Target, sulfopyruvate decarboxylase (possibly a single domain of it): MKAIFNKLNYKLNEHANEIHDVFKLHGIDFATGVPCGVQKNIIYNLINDPDIIHISATREAEAIGIAAGAYLAGKKPVVYMQNSGLFNCSNDIASLLIPYKIPIFLSITWRGCPGEDAPQHLITGKATISLLKSINIPYFVIEKSNRNDIINKLSLLFEKMEINQVPVVILLKRGWNK

Starting design, a 69-residue minibinder: MRSRYTLDEVLERLVEYARQFDEDGDSDEARDDLERRSRTFSIALFAIFPDEPDAVRELIEEFLRLIRR

Predicted starting complex, target first:
């Protein structure tokens, strides 16, 4: 019963499938990260895609290093995490990925954005955009988005990533997948 | 599930990455940092080349030997 409901829920989550289609179109074949509930359907698709090598990391800084190694080994990685994890690995992004032009696509849940009241997320939520701007990471935000908005934003990020050889971020608000 | 690169080509890419560190300055801190990062690089390599664990180990040992020079 539970497994059937979970499978049906994943099949009916159009926006996670749309994101996955864009990942495949741009050649994503390696995935790592620290899981969070907001991205559960995105992560489910990554784990269950036979063309994608998936490794869970124990911490976000570890995920950045694993993804860098995968890139150097000829893979195209995506890293998933929550925005508190961005603060846990910001040095690895600034001192490994950016200076050595390692293009990693980062899928980051944005907790504590305006309108949230979870106390453990308030400071990092307010500071997330400031951090990305301070280290010059291209980003877009997905909130209550439609198919075209998702495809356009992700495709633009992949283009920036490939042309400039930089890490990029898609920020996902709670309710992004309605 | 194989990389588009051979393990020899992967070693070349790892060495080129390490040489970019040395071009900007020589320091024991940079070499120590590369040694720490080799652990997470190895996690990826074992996953990408799961049928060649001995060759992956040899690659990592050679990488570490080259950056310690």
């Amino acid at each position: 019963m539970k497994a059937i409901f979970n499978k049906l829920n994943y099949k009916l989550n159009e926006h996670a499938n749309e994101i996955h289609d864009v990942f495949k179109l741009h050649g994503i074949d390696f995935a790592t990260g620290v899981p969070c509930g907001v991205q559960k359907n995105i992560i489910y698709n990554l784990i269950n895609d036979p063309d994608i090598i998936h490794i869970s990391a124990t911490r976000e800084a570890e995920a950045i290093g694993i993804a860098a190694g995968a890139y150097l080994a000829g893979k195209k990685p995506v890293v998933y995490m929550q925005n508190s994890g961005l603060f846990n690995c910001s040095n690895d992004i600034a001192s490994l990925l950016i200076p050595y032009k390692i293009p990693i696509f980062l899928s980051i849940t944005w907790r504590g954005c305006p309108g949230e009241d979870a106390p453990q997320h308030l400071i990092t939520g307010k500071a997330t955009i400031s951090l990305l701007k301070s280290i010059n990471i291209p980003y877009f935000v997905i909130e209550k988005s439609n198919r075209n908005d998702i495809i356009n934003k992700l495709s633009l990020l992949f283009e920036k990533m490939e042309i400039n050889q930089v890490p990029v971020v898609i920020l996902l608000k709670r309710g992004w997948n309605k | 599930m194989r990389s588009r690169y051979t393990l020899d080509e992967v070693l070349e890419r790892l060495v080129e990455y390490a040489r970019q560190f040395d071009e900007d300055g020589d320091s024991d801190e940079a070499r120590d940092d590369l040694e720490r990062r080799s652990r997470t690089f190895s996690i990826a390599l074992f996953a990408i080349f799961p049928d060649e664990p001995d060759a992956v180990r040899e690659l990592i040992e050679e990488f570490l030997r080259l950056i310690r020079r």

The site was a largely nonpolar, helical face of the target. The binder's second helix lay across target residues Ile55, Ile66, Gly69 and Ala70, while its first ran past Leu72, Ala73 and Tyr100. All structures and outcomes here were computed by structure prediction, not measured in an assay.

Each variant was compared with its parent, the best design up to that point. Substituted residues are always the binder's, and the partners they touch are the target's.

## Variant 1: positions 3, 14 and 47

Lysine replaced Ser3, which hydrogen-bonded to the Ala73 backbone; arginine replaced Leu14, which lay against Leu72; and glutamate replaced Ala47, beside Ile55. For binding, the set was predicted to be detrimental. The serine's bond vanished and Arg14 only grazed Leu72, though Glu47 still met Ile55. Charges probably suited these nonpolar neighbors poorly.

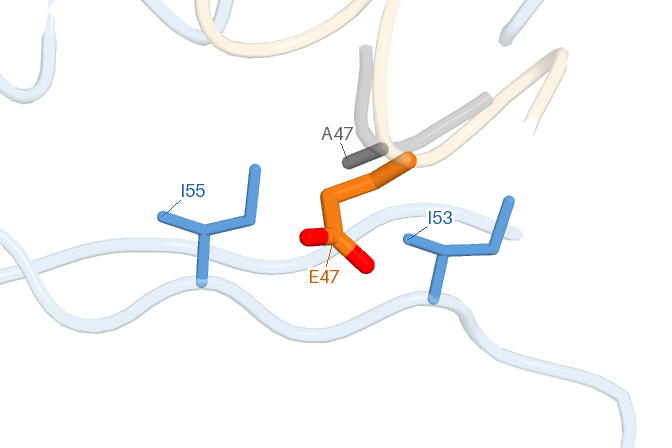
Glutamate in place of Ala47 near target Ile53 and Ile55, with the old side chain gray, the new one orange and target residues blue. Here and below, any dashes link polar atoms that lie close in one sampled model; the text follows the consensus of the predictions, so the two can differ.

## Variant 2: positions 4, 43 and 48

Glutamine replaced Arg4, which brushed Gly74; leucine replaced Ile43, against Ile55 and Ile66; and serine replaced Ile48, nestled among Phe30, Ile53, Ala70 and Lys75. One would expect this variant to bind far more weakly. Leu43 kept only Ile66, and Ser48 only Lys75. A small, polar serine likely left a hydrophobic hollow unfilled.

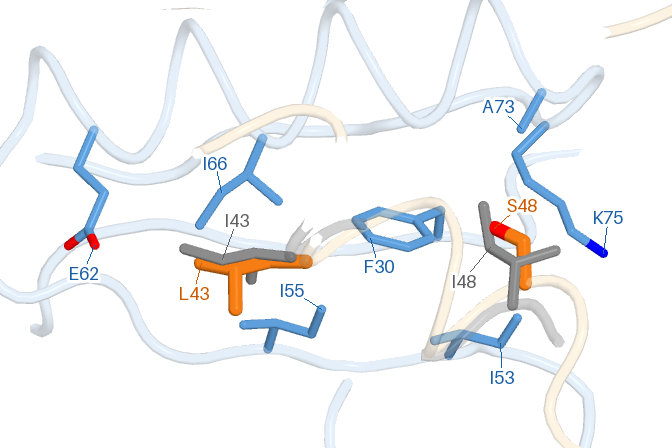
Serine in place of Ile48 and leucine in place of Ile43, with target Phe30, Ile53, Ile55, Ile66 and Lys75.

## Variant 3: positions 2, 44 and 48

Asparagine replaced Arg2, which had a backbone hydrogen bond with Lys75; arginine replaced Ala44, against Ile66, Gly69 and Ala70; and tyrosine replaced Ile48 in its hollow. The predicted complex was much weaker, with no reliable placement of the binder. Bulky side chains may have had no room against the target helix.

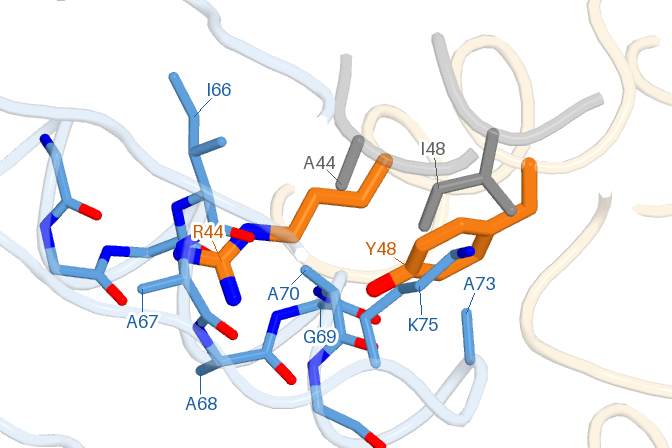
Tyrosine in place of Ile48 and arginine in place of Ala44, laid onto the parent's pose near target Ile66, Gly69, Ala70 and Lys75.

## Variant 4: positions 21, 41 and 47

Glutamate replaced Phe21, against Tyr100; leucine replaced Phe41, which covered Ala68, Gly69 and Leu72; and valine replaced Ala47, beside Ile55. These substitutions sharply weakened predicted affinity. Glu21 hydrogen-bonded to Tyr100 and Val47 reached Ile53, but Leu41 lost Leu72, as did binder Leu14 and Tyr17. The phenyl ring may have held that cluster together.

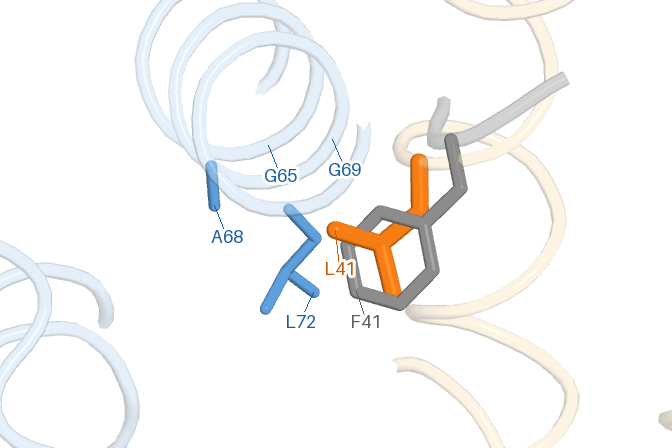
Leucine in place of Phe41, with target Gly65, Ala68, Gly69 and Leu72.

## Variant 5: positions 3, 13 and 43

Alanine replaced Ser3, the partner of Ala73; tyrosine replaced Arg13, which hydrogen-bonded to the backbone of Tyr71 and Leu72; and valine replaced Ile43, against Ile55 and Ile66. The combination was computed to be strongly detrimental. Val43 kept both partners, but the hydrogen bonds from positions 3 and 13 disappeared, plausibly loosening the first helix.

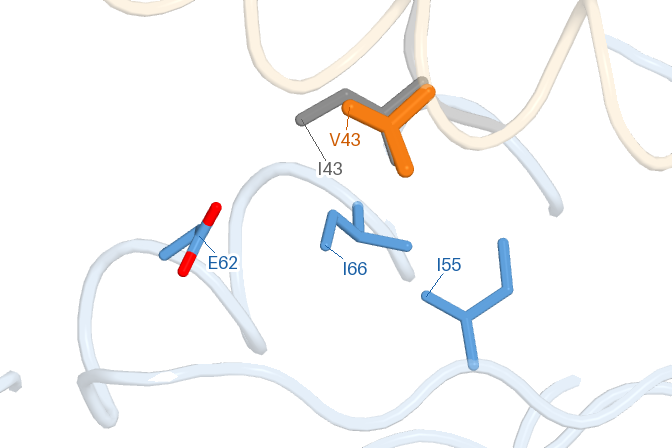
Valine in place of Ile43, with target Ile55, Glu62 and Ile66.

## Variant 6: positions 3, 10 and 43

Threonine replaced Ser3 and isoleucine replaced Val10, both at Ala73, while valine again replaced Ile43. One would expect this variant to bind about as tightly as the parent, which was retained. Thr3 preserved the hydrogen bond and Ile10 the packing, although Val43 touched only Ile66. Valine there was thus unlikely to explain variant 5 alone.

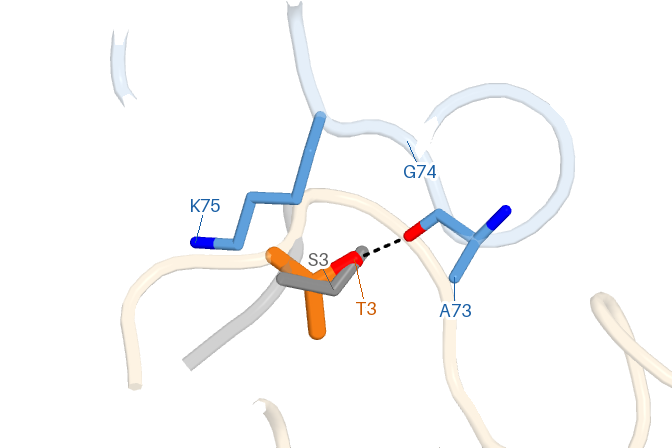
Threonine in place of Ser3, with target Ala73, Gly74 and Lys75.

## Variant 7: positions 2, 4 and 44

Tyrosine replaced Arg2, at Lys75; methionine replaced Arg4, near Gly74; and valine replaced Ala44, against Ile66, Gly69 and Ala70. The modelled complex was much weaker. Tyr2 lost its hydrogen bond. Val44 added Phe30, but binder Thr40 lost Glu62 and binder Phe41 lost Ala68, suggesting that the branched side chain propped the helices apart.

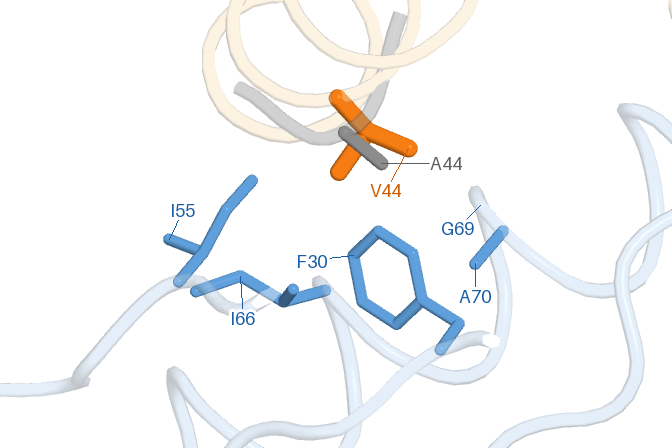
Valine in place of Ala44, with target Phe30, Ile66, Gly69 and Ala70.

## Variant 8: positions 21, 43 and 47

Tyrosine replaced Phe21, at Tyr100; valine replaced Ile43, at Ile55 and Ile66; and glutamine replaced Ala47, at Ile55. Predicted affinity fell. All kept their partners, so the contacts explained little, though binder Thr40 lost Ile66. Polar glutamine may have been a poor neighbor for Ile55.

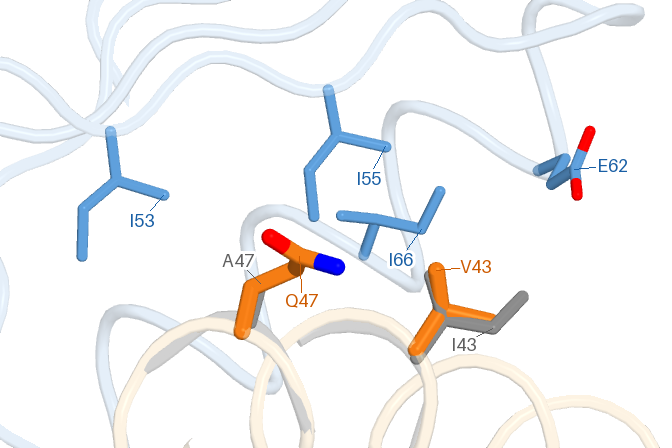
Valine in place of Ile43 and glutamine in place of Ala47, with target Ile53, Ile55 and Ile66.

## Variant 9: positions 3, 37 and 44

Aspartate replaced Ser3, at Ala73; threonine replaced Arg37, which formed a salt bridge with Asp92 and leaned on Leu96; and valine replaced Ala44, facing Gly69. The set was predicted to be highly detrimental, and no dependable pose emerged. Threonine could not supply the salt bridge, and valine may again have crowded the interface.

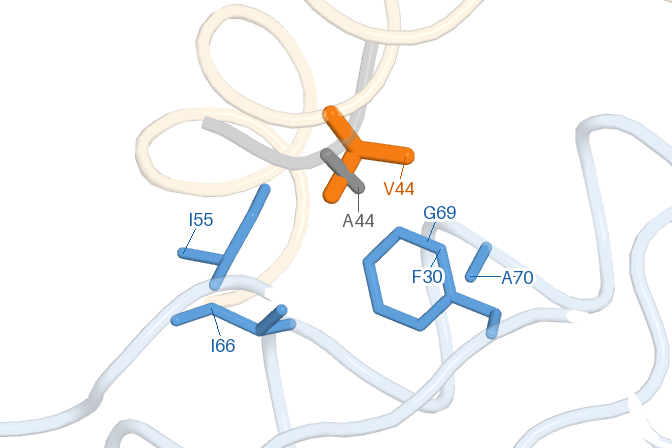
Valine in place of Ala44, with target Phe30, Ile55, Ile66, Gly69 and Ala70.

## Variant 10: positions 17, 20 and 21

Isoleucine replaced Tyr17, asparagine Gln20, and tyrosine Phe21. All had touched Tyr100, and Tyr17 also Leu72. One would expect roughly unchanged binding, so the parent stayed. The new residues kept those contacts, suggesting some tolerance around Tyr100 and pointing to glutamine as the likelier liability in variant 8.

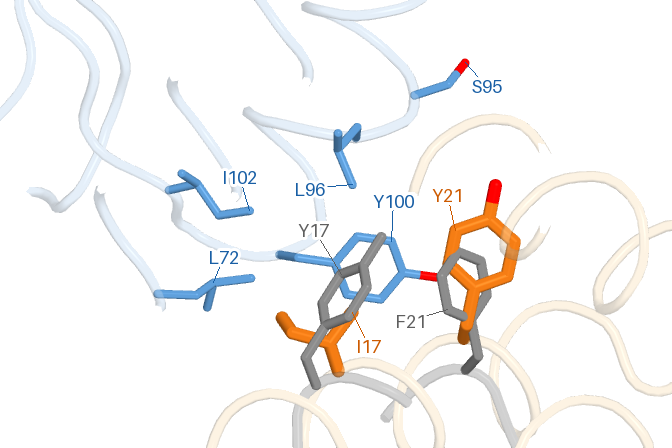
Isoleucine in place of Tyr17 and tyrosine in place of Phe21, with target Leu72 and Tyr100.

## Variant 11: positions 40, 41 and 43

Arginine replaced Thr40, against Glu62, Gly65 and Ile66; leucine replaced Phe41, over Ala68, Gly69 and Leu72; and tryptophan replaced Ile43, at Ile55 and Ile66. The computed complex was far weaker, and the binder's position uncertain. Added bulk, together with the loss of the phenyl ring, probably spoiled the fit.

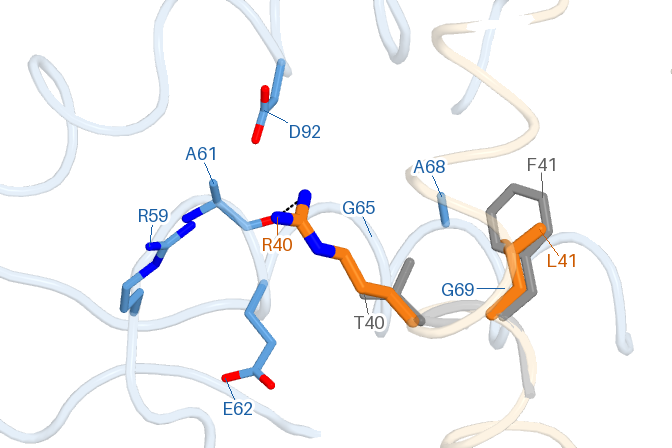
Arginine in place of Thr40 and leucine in place of Phe41, with target Glu62, Gly65, Ala68 and Gly69.

## Variant 12: positions 17, 31 and 40

Tryptophan replaced Tyr17, against Leu72 and Tyr100; lysine replaced Arg31, which had no lasting contact; and glutamate replaced Thr40, at Glu62, Gly65 and Ile66. Predicted affinity improved, and this variant became the parent. Trp17 additionally reached Leu96, Glu40 kept the threonine's partners, and binder Arg36 gained a salt bridge with Asp92. The larger ring plausibly buried more nonpolar surface, though its share was not isolated.

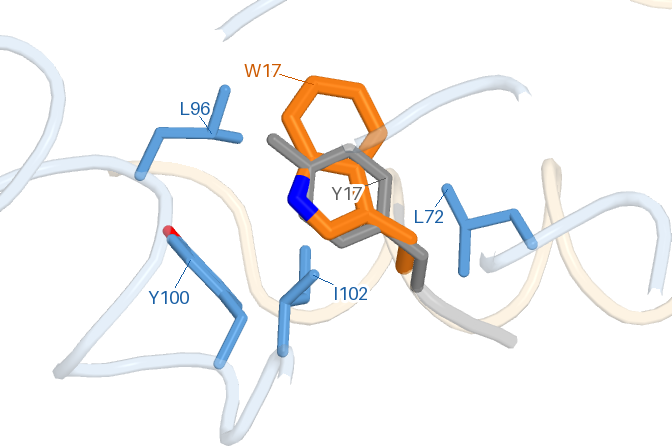
Tryptophan in place of Tyr17, with target Leu72, Leu96, Tyr100 and Ile102.

## Variant 13: positions 3, 5 and 37

Alanine replaced Ser3, bonded to Ala73; arginine replaced Tyr5, against Ala73 and Gly74; and glutamine replaced Arg37, at Asp92 and Leu96. The set was modelled as detrimental. Ala3 and Arg5 both let go of Ala73, and Gln37 kept only Leu96. Losing the charge opposite Asp92 probably contributed.

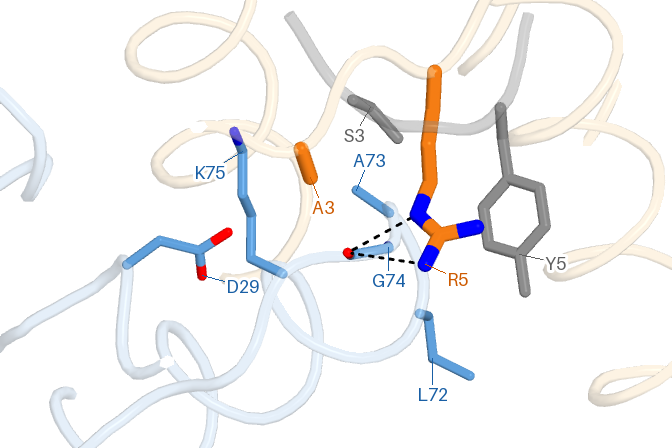
Arginine in place of Tyr5 and alanine in place of Ser3, with target Ala73, Gly74 and Lys75.

## Variant 14: positions 6, 22 and 34

Isoleucine replaced Thr6, asparagine Asp22, and methionine Leu34, none of which had steadily touched the target. One would expect this variant to bind more tightly, and it became the parent. Met34 settled against Leu96 and Tyr100, Ile6 grazed Ala73, and binder Trp17 reached Ala68 and Ile102. Flexible methionine may have extended the hydrophobic cluster. Binder Ser3 lost its hydrogen bond, which therefore seemed dispensable.

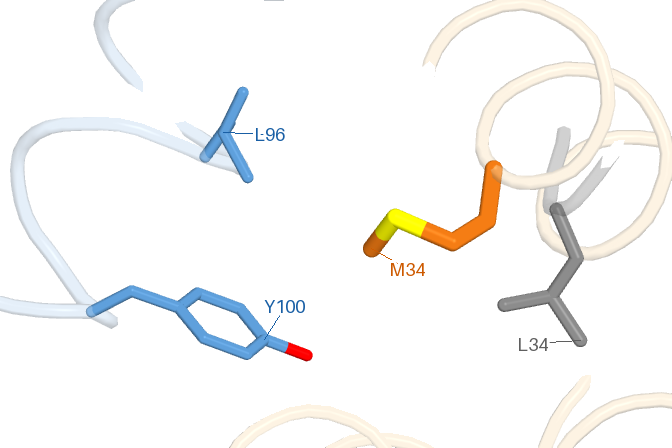
Methionine in place of Leu34, with target Leu96 and Tyr100.

## Variant 15: positions 20, 30 and 52

Arginine replaced Gln20, which now hydrogen-bonded to the Pro99 backbone and rested on Tyr100. Glutamate replaced Ala30 and histidine Glu52, neither in steady contact. The predicted complex was much weaker. Arg20 bonded to the Tyr100 backbone instead, while binder Trp17 regained Leu96 but lost Ala68 and Leu72. The longer side chain may have shifted the first helix.

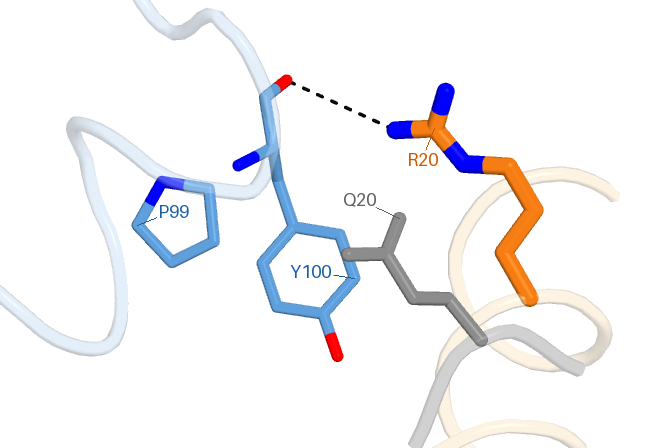
Arginine in place of Gln20, with target Pro99 and Tyr100.

## Variant 16: positions 3, 8 and 13

Alanine replaced both Ser3 and Asp8, neither with a steady partner, and isoleucine replaced Arg13, bonded to the backbone of Tyr71 and Leu72. Predicted affinity declined. Ile13 still touched Leu72 but could not make those hydrogen bonds. As in variant 5, the arginine's hold on the end of the target helix appeared to matter.

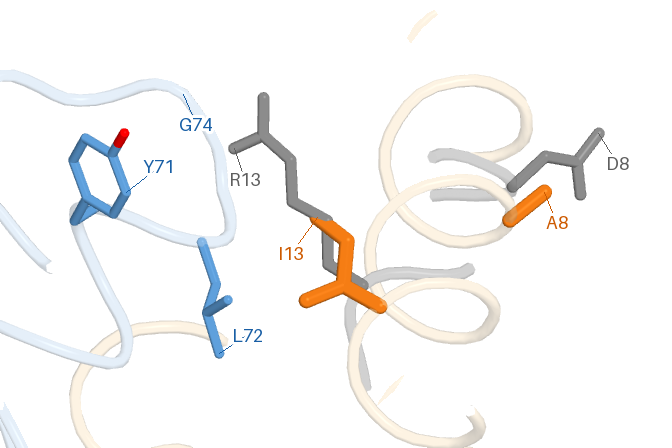
Isoleucine in place of Arg13 and alanine in place of Asp8, with target Tyr71, Leu72 and Gly74.

## What the predictions favored

The best design was variant 14, which also carried the substitutions of variant 12. Its interface was modelled confidently, and it was predicted to bind far better than the starting design.

Final design: MRSRYILDEVLERLVEWARQFNEDGDSDEAKDDMERRSREFSIALFAIFPDEPDAVRELIEEFLRLIRR

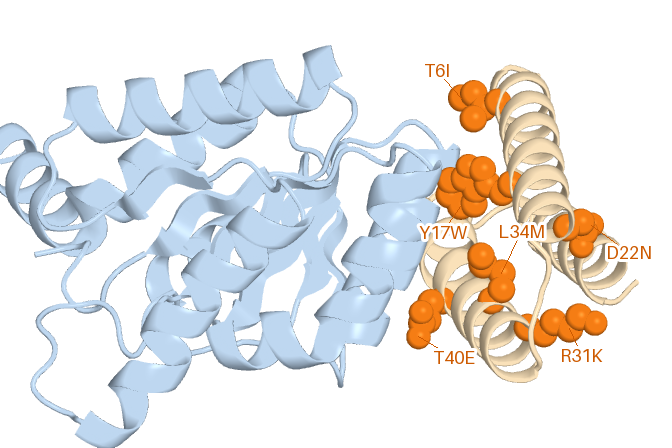
The whole final complex, with the target pale blue, the binder pale orange and side chains that differ from the start as orange spheres.

Because substitutions came in groups, preferences at single positions remained inferences. On the binder's second helix, the predictions favored a close nonpolar fit: an aromatic ring at 41, alanine at 44 and 47, and branched aliphatic residues at 43 and 48. Around target Leu96 and Tyr100, they favored generous hydrophobic cover from binder Trp17 and Met34.

Polar anchors flanked this core: binder Arg13 at the backbone of target Tyr71 and Leu72, binder Gln20 at target Pro99, and binder Arg36 and Arg37 at target Asp92. Glutamate was accommodated at binder position 40, although the contacts did not explain why, with target Glu62 so close. The predictions argued against added bulk at 44, charged or polar residues at 14, 47 and 48, shrinking Phe41, and giving up the arginines at 13 and 37.